The starting design was an antibody Fv, a pair of heavy and light variable domains, seated against strands and loops of its target, diphthamide biosynthesis protein 3.

Starting design: VH: QVQLQESGPGLVKPSETLSLTCTVSGFIDSNSFLHWVRQAPGKGLEWLGVINYKGRAYYNTPFTSRLTISVDTSKNQFSLKLSSVTAADTAVYYCARVEDNRDVHWGQGTLVTVSS VL: EIVLTQSPDFQSVTPKEKVTITCRASQSVGSSLHWYQQKPDQSPKLLIKHASTLESGIPSRFSGSGSGTDFTLTINSLEAEDAATYYCQQIYSLPQTFGQGTKLEIK

Target: MAVFHDEVEIEDFEYDAESGTYSYPCPCGDRFLITREDLENGEEVATCPSCSLILRVIYDQEQFMRDEVIAEPVANKELVKC

The predicted pose of the binder on its target:
Amino acid sequence: MAVFHDEVEIEDFEYDAESGTYSYPCPCGDRFLITREDLENGEEVATCPSCSLILRVIYDQEQFMRDEVIAEPVANKELVKC
Amino acid sequence: QVQLQESGPGLVKPSETLSLTCTVSGFIDSNSFLHWVRQAPGKGLEWLGVINYKGRAYYNTPFTSRLTISVDTSKNQFSLKLSSVTAADTAVYYCARVEDNRDVHWGQGTLVTVSS
Amino acid sequence: EIVLTQSPDFQSVTPKEKVTITCRASQSVGSSLHWYQQKPDQSPKLLIKHASTLESGIPSRFSGSGSGTDFTLTINSLEAEDAATYYCQQIYSLPQTFGQGTKLEIK
């Protein structure tokens, strides 16, 4: 069972625009990482490259994720009728 | 230069609460973690717990019911309280600061003796 | 909890000899293992971080190697001031843990 070390708001992370990576300090001396792409894909877990600890990332998913209601397929007139 | 100094009473009676303070030269910031470690006389090192600048702490399993670690960033201080002590809690207590560039700094340690 | 077992517990050594101390972890810790030296009445002093990286200011006769579960601290050509107790520490998981220690004495 995965146990989160902490739950941290994305606003508390440091962001590197060049790499697209958010980071937050880890007790082991390294940093937890999560990318902007990860957040856009709905990921909520930041991981540390040096140790086994994980963070739950708290963020506004609408800011980063595609709204499934808005992404409806284009209506097609090929409906079976007549 | 980062320096850490433990302080508190050197003698504590059984069943009472052991209380220590670690004072850090320099600021406690978002990149700082304080660890508490102890060493019973003639024995090895035992990790007690860690805390960050916002007060989020993690305790070693045997201590979860008795140990509290806290931080006061305005005073550059970390604190340890261990309740219901026995002779088994006699040890040198160290604070250690870990920074995100993997620098590690240890205090000098303070001996706490639990005795009637 | 990850248990670290050091070997040997104690070694009496002659100056200029090569000394090898081992640390075995009960499960993989990758390279997330530190080595410390502790002299009587002193705080631990970091020697090697992340299995093999020599800490600034530590003499080059100290080296570390290994990954996963098996780690080695080597002192190449022991000096008299190296008489101390040595500990490994894993920083891979919480709680962090230390080995039981290896005491080196000078003959």

Every structure and every verdict on binding here was computed, not measured. Binder residues carry H: or L: for the heavy or light chain, target residues have no prefix, and numbering is sequential along each chain.

At the centre, H:Phe33 lay against Pro25, Cys26 and Pro27, with H:Val50 on Pro27 and L:Ile91 on Cys28. Salt bridges joined H:Lys54 to Asp12, H:Arg56 to Asp6, H:Asp100 to Arg31 and H:Arg102 to Asp30. The light chain also covered the loop from Ser50 to Leu53.

Round 1 changed H:tyrosine 58 to histidine, which left predicted affinity about the same. The tyrosine had no consistent partner, whereas the histidine rested against His5 and hydrogen-bonded to its backbone. These added contacts brought no evident advantage, and the tyrosine stayed.

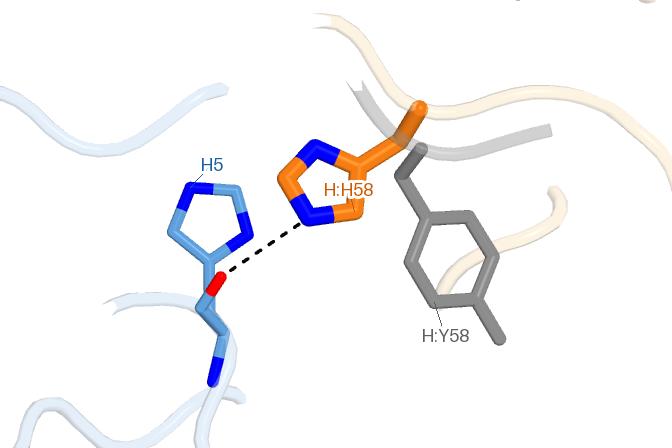
H:tyrosine 58 to histidine beside His5, with the old side chain gray, the new one orange and the target blue. Only one of the repeated predictions is pictured each time, with dashes for its possible hydrogen bonds; only those that persist from model to model count as bonds in the text.

Round 2 combined H:phenylalanine 33 to leucine, H:lysine 54 to serine, H:arginine 56 to lysine and L:proline 95 to glycine, and was predicted to impair binding. The variant could not be placed reliably. Serine could not have kept the salt bridge to Asp12, a plausible cost, but no single mutation could be blamed.

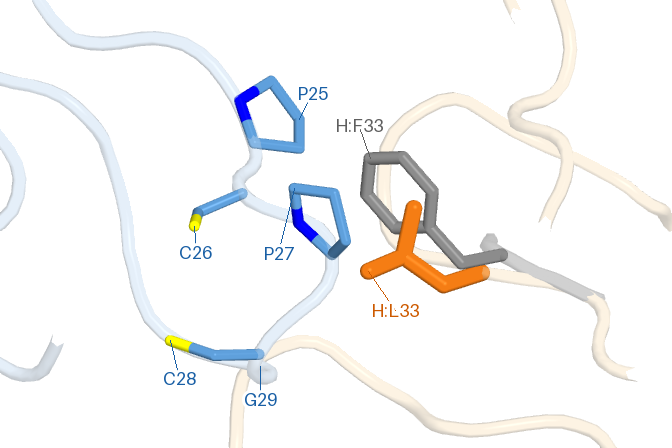
H:phenylalanine 33 to leucine, overlaid on the earlier pose near Pro25 through Gly29.

Round 3 brought H:serine 30 to methionine, H:asparagine 31 to tyrosine, H:phenylalanine 33 to threonine and H:arginine 102 to glutamine, and the modelled interface became much stronger. H:Met30 reached Glu14 and bonded to Arg31 through its backbone. H:Tyr31 replaced a hydrogen bond to Arg31 with one to Glu14 and packed against both. H:Thr33 still met both prolines, while H:Gln102 traded the links to Asp30 and Ser50 for packing and a backbone hydrogen bond with Gly29.

Elsewhere, H:His35 met Pro27, and hydrogen bonds formed from H:Asn52 to Tyr24 and from H:Tyr53 to the Asp12 backbone. The smaller threonine may have let the loops settle closer, though the mutations could not be credited separately. All four entered the best design so far.

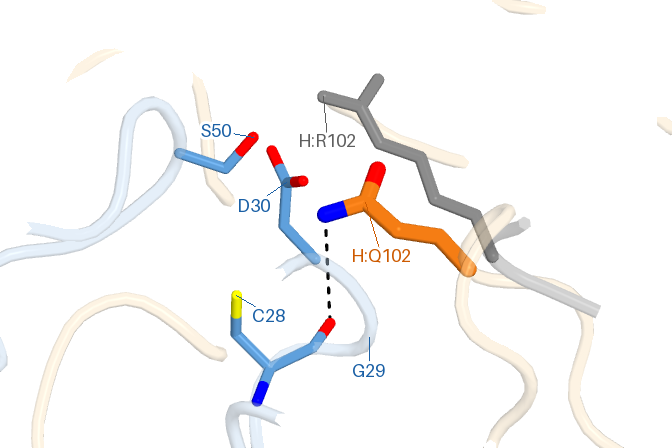
H:arginine 102 to glutamine near Gly29, Asp30 and Ser50, with the old binder overlaid on the new pose.

Round 4 tried H:threonine 33 to aspartate, which was predicted to bind far worse than the best design so far. Aspartate kept Pro27 but lost Pro25. Although H:Asn101 gained a backbone bond to Gly29, H:Tyr31 lost its packing on Glu14, and H:Tyr53 and L:Gln96 lost their bonds to the Asp12 and Pro27 backbones. A charge beside nonpolar proline rings was probably costly, since they cannot replace the water it sheds.

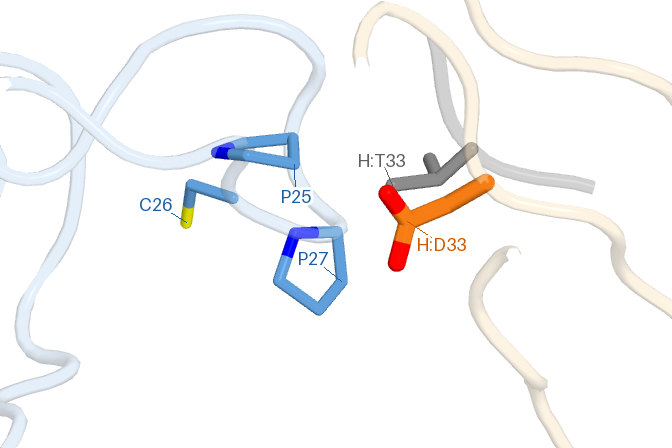
H:threonine 33 to aspartate beside Pro25, Cys26 and Pro27.

Round 5 returned H:methionine 30 to serine, and the computed association was favored over that of the best design so far. Serine preserved both the packing on Glu14 and the backbone bond to Arg31, and added a hydrogen bond to Glu14. A small hydroxyl apparently suited that carboxylate better than a long, greasy side chain. The serine was carried forward.

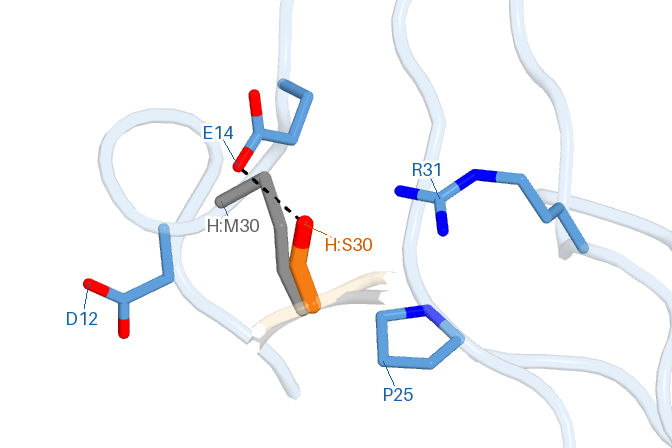
H:methionine 30 to serine among Asp12, Glu14, Pro25 and Arg31.

Round 6 introduced H:tyrosine 53 to phenylalanine, L:isoleucine 91 to tyrosine, L:leucine 94 to tryptophan and L:glutamine 96 to phenylalanine, which together scarcely altered predicted affinity. The first two kept their respective partners, Pro25 and Cys28. L:Trp94 held Pro27 but swapped Leu53 for His5, and L:Phe96 exchanged a hydrogen bond for packing against Pro27 and Cys28. H:Tyr58 gained Asp6 while H:Thr33 lost Pro25. Gains and losses may have cancelled, and none of the mutations was kept.

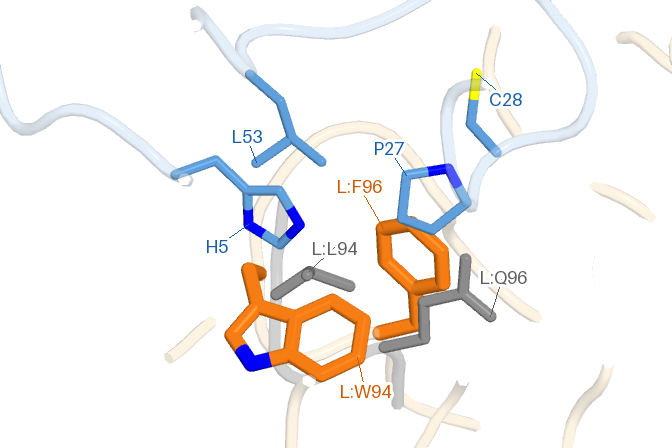
L:leucine 94 to tryptophan and L:glutamine 96 to phenylalanine near His5, Pro27, Cys28 and Leu53.

In round 7, H:serine 30 to tyrosine was expected to impair binding severely. No dependable pose emerged. The serine had sat close against Glu14 and Arg31, so a rigid ring may not have fitted where flexible methionine once had.

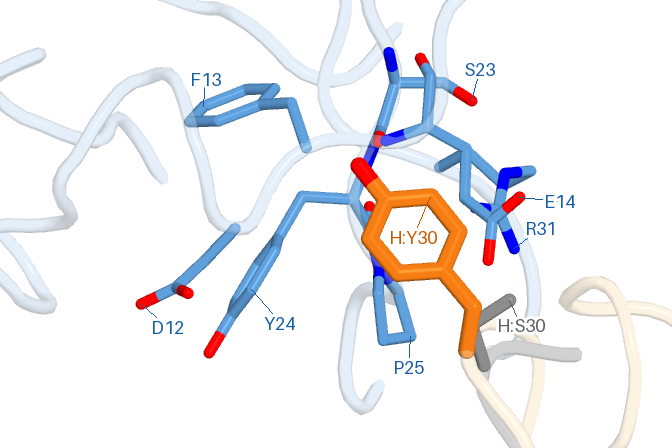
H:serine 30 to tyrosine, superimposed on the earlier pose near Glu14, Pro25 and Arg31.

Under round 8's mutation, H:tyrosine 53 to tryptophan, the predicted interface grew stronger. Where tyrosine had packed against Pro25 alone, tryptophan covered Tyr24 as well. Aromatic faces pair well with proline and with other rings, and the broader indole probably supplied useful extra surface. This became the best design so far.

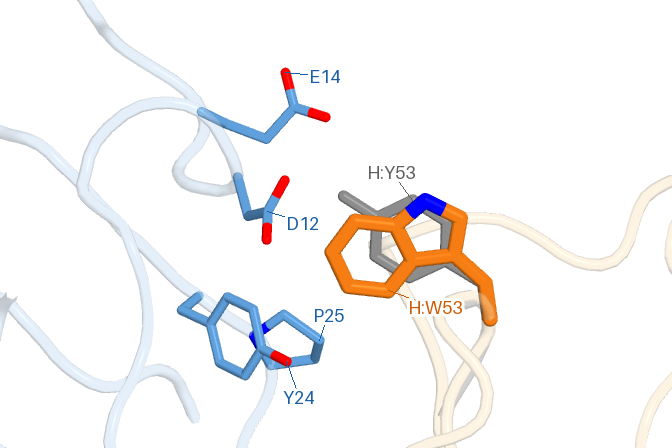
H:tyrosine 53 to tryptophan beside Asp12, Glu14, Tyr24 and Pro25.

Round 9 carried H:threonine 33 to phenylalanine, H:arginine 56 to lysine, H:glutamine 102 to asparagine and L:glutamine 96 to tyrosine, and its modelled association was strongly disfavored. Locally, H:Phe33 added Cys26, and both H:Asn102 and L:Tyr96 bonded to the Cys28 backbone. However, the pose shifted, H:Lys56 touched Asp6 without a salt bridge, and H:Ser30 lost Glu14 and Arg31. Extra bulk at the centre may have pried that edge away.

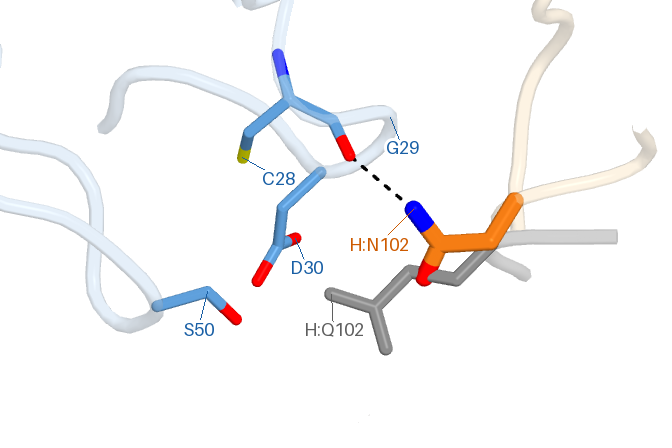
H:glutamine 102 to asparagine near Cys28, Gly29, Asp30 and Ser50.

In round 10, H:serine 32 to threonine, H:lysine 54 to arginine, H:valine 98 to glutamate and H:glutamate 99 to lysine sharply decreased predicted affinity. Without a trustworthy pose, the cause remained open. H:Lys54 had paired with Asp12, while the others only grazed the target. One suspect was the new charge at H:98, where valine had lain near Pro27, Cys28 and Gly29.

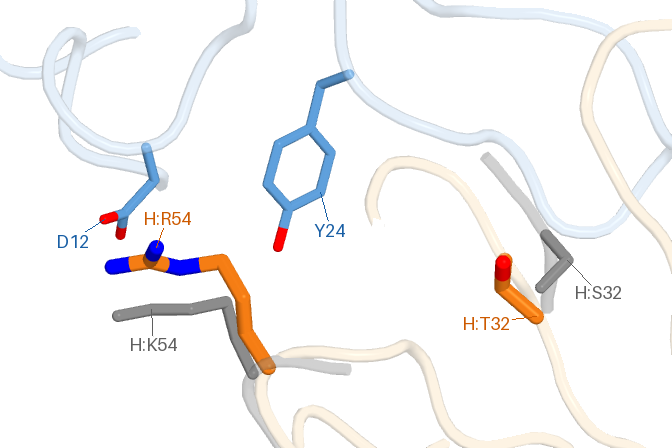
H:lysine 54 to arginine and H:serine 32 to threonine, overlaid on the earlier pose with Asp12 and Tyr24.

Round 11, with H:tyrosine 31 to asparagine, H:tryptophan 53 to tyrosine, H:glutamine 102 to arginine and L:tyrosine 92 to phenylalanine, was computed to bind worse than the best design so far. H:Asn31 lost Glu14 and only brushed Arg31, H:Tyr53 lost Tyr24, and H:Ser30 no longer packed against Glu14. H:Arg102 recovered its links to Asp30 and Ser50, apparently without making up the difference. L:Phe92 kept the tyrosine's contacts, whose hydrogen bonds ran through the backbone.

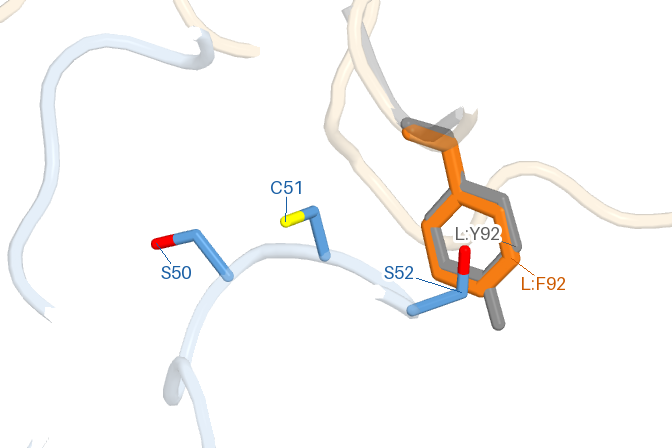
L:tyrosine 92 to phenylalanine beside Ser50, Cys51 and Ser52.

Round 12 changed H:asparagine 101 to serine, and predicted association was on par with the best design so far. Both residues merely skimmed Gly29, so there was probably little to gain or lose. The asparagine stayed.

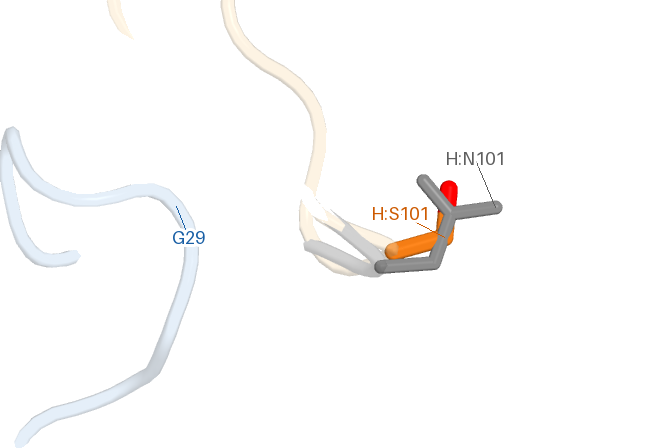
H:asparagine 101 to serine beside Gly29.

Round 13 repeated H:threonine 33 to aspartate, now alongside H:Ser30 and H:Trp53, and it greatly lowered predicted affinity. Again the contact with Pro25 disappeared, as did the packing of H:Tyr31 against Glu14. The changed surroundings seemed no more hospitable to a carboxylate.

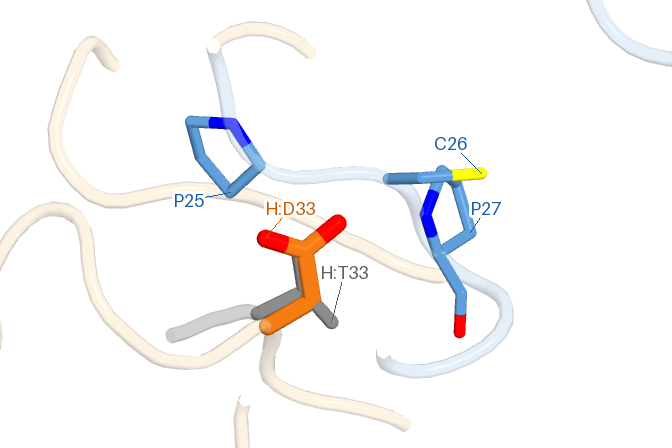
H:threonine 33 to aspartate with Pro25, Cys26 and Pro27.

Round 14 combined H:tyrosine 31 to serine, H:tryptophan 53 to tyrosine, H:arginine 56 to lysine and H:glutamine 102 to alanine, and was predicted to impair binding greatly. The Asp6 salt bridge and the backbone bond to Gly29 survived, and H:Tyr53 and H:Asn101 even gained bonds to the target backbone. Yet the smaller residues gave up packing at H:31 on Glu14 and Arg31, at H:53 on Tyr24 and at H:102 on Gly29. Hydrogen bonds apparently could not replace that surface.

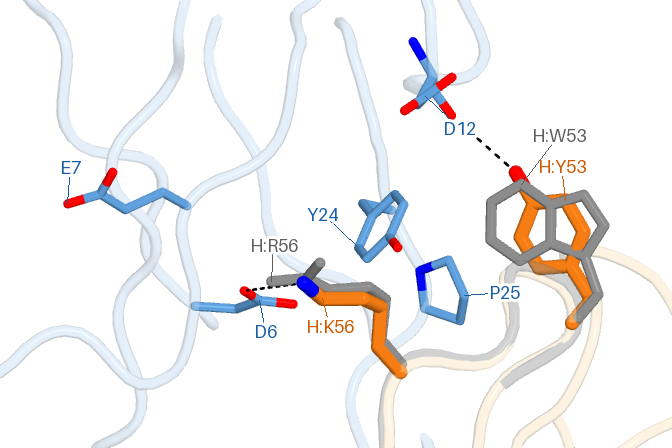
H:tryptophan 53 to tyrosine and H:arginine 56 to lysine near Asp6, Asp12, Tyr24 and Pro25.

Round 15 revisited H:serine 30 to tyrosine, this time with H:Trp53 present, and the predicted interface became far weaker. As before, the variant had no reliable placement, consistent with a ring crowding the spot where serine bonded to Glu14.

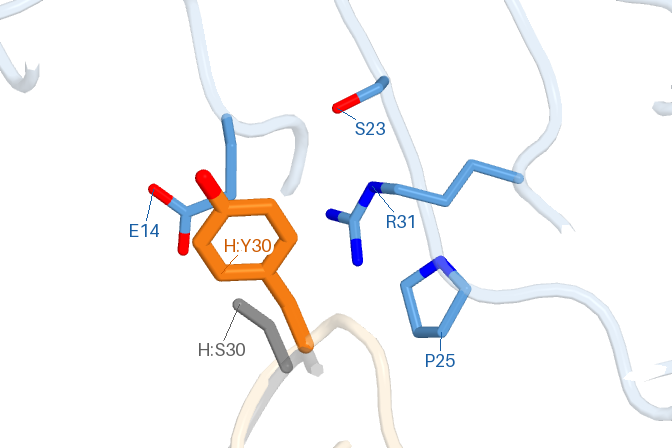
H:serine 30 to tyrosine, overlaid on the earlier pose beside Glu14, Ser23, Pro25 and Arg31.

The best design overall came from round 8. It had a confidently modelled interface and was predicted to bind far better than the start, from which it differed by H:Tyr31, H:Thr33, H:Trp53 and H:Gln102.

Final design: VH: QVQLQESGPGLVKPSETLSLTCTVSGFIDSYSTLHWVRQAPGKGLEWLGVINWKGRAYYNTPFTSRLTISVDTSKNQFSLKLSSVTAADTAVYYCARVEDNQDVHWGQGTLVTVSS VL: EIVLTQSPDFQSVTPKEKVTITCRASQSVGSSLHWYQQKPDQSPKLLIKHASTLESGIPSRFSGSGSGTDFTLTINSLEAEDAATYYCQQIYSLPQTFGQGTKLEIK

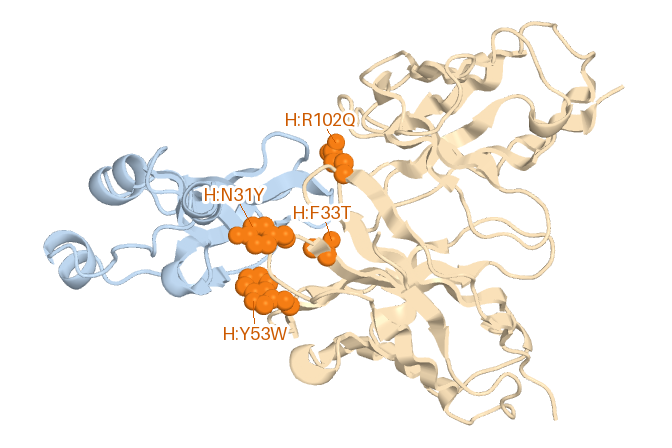
The final complex, with the target pale blue, the binder pale orange and side chains that differ from the start as orange spheres.

Taken together, the predictions favored a close, uncharged fit around Tyr24 through Gly29: compact threonine at H:33, a broad aromatic at H:53, and support from H:His35, H:Val50, H:Asn52, L:Ile91, L:Leu94 and L:Gln96. Near Glu14 and Arg31 they favored a small hydrogen-bonding residue at H:30 and an aromatic at H:31, with glutamine at H:102 against Gly29, although those last two positions were never tested alone. Around this core, the favored design kept salt bridges from H:Lys54, H:Arg56 and H:Asp100, and backbone bonds from L:Tyr92 to Ser52.

The predictions argued most clearly against aspartate at H:33 and tyrosine at H:30, and more tentatively against shrinking H:31 and H:53 together or adding central bulk that displaced the pose.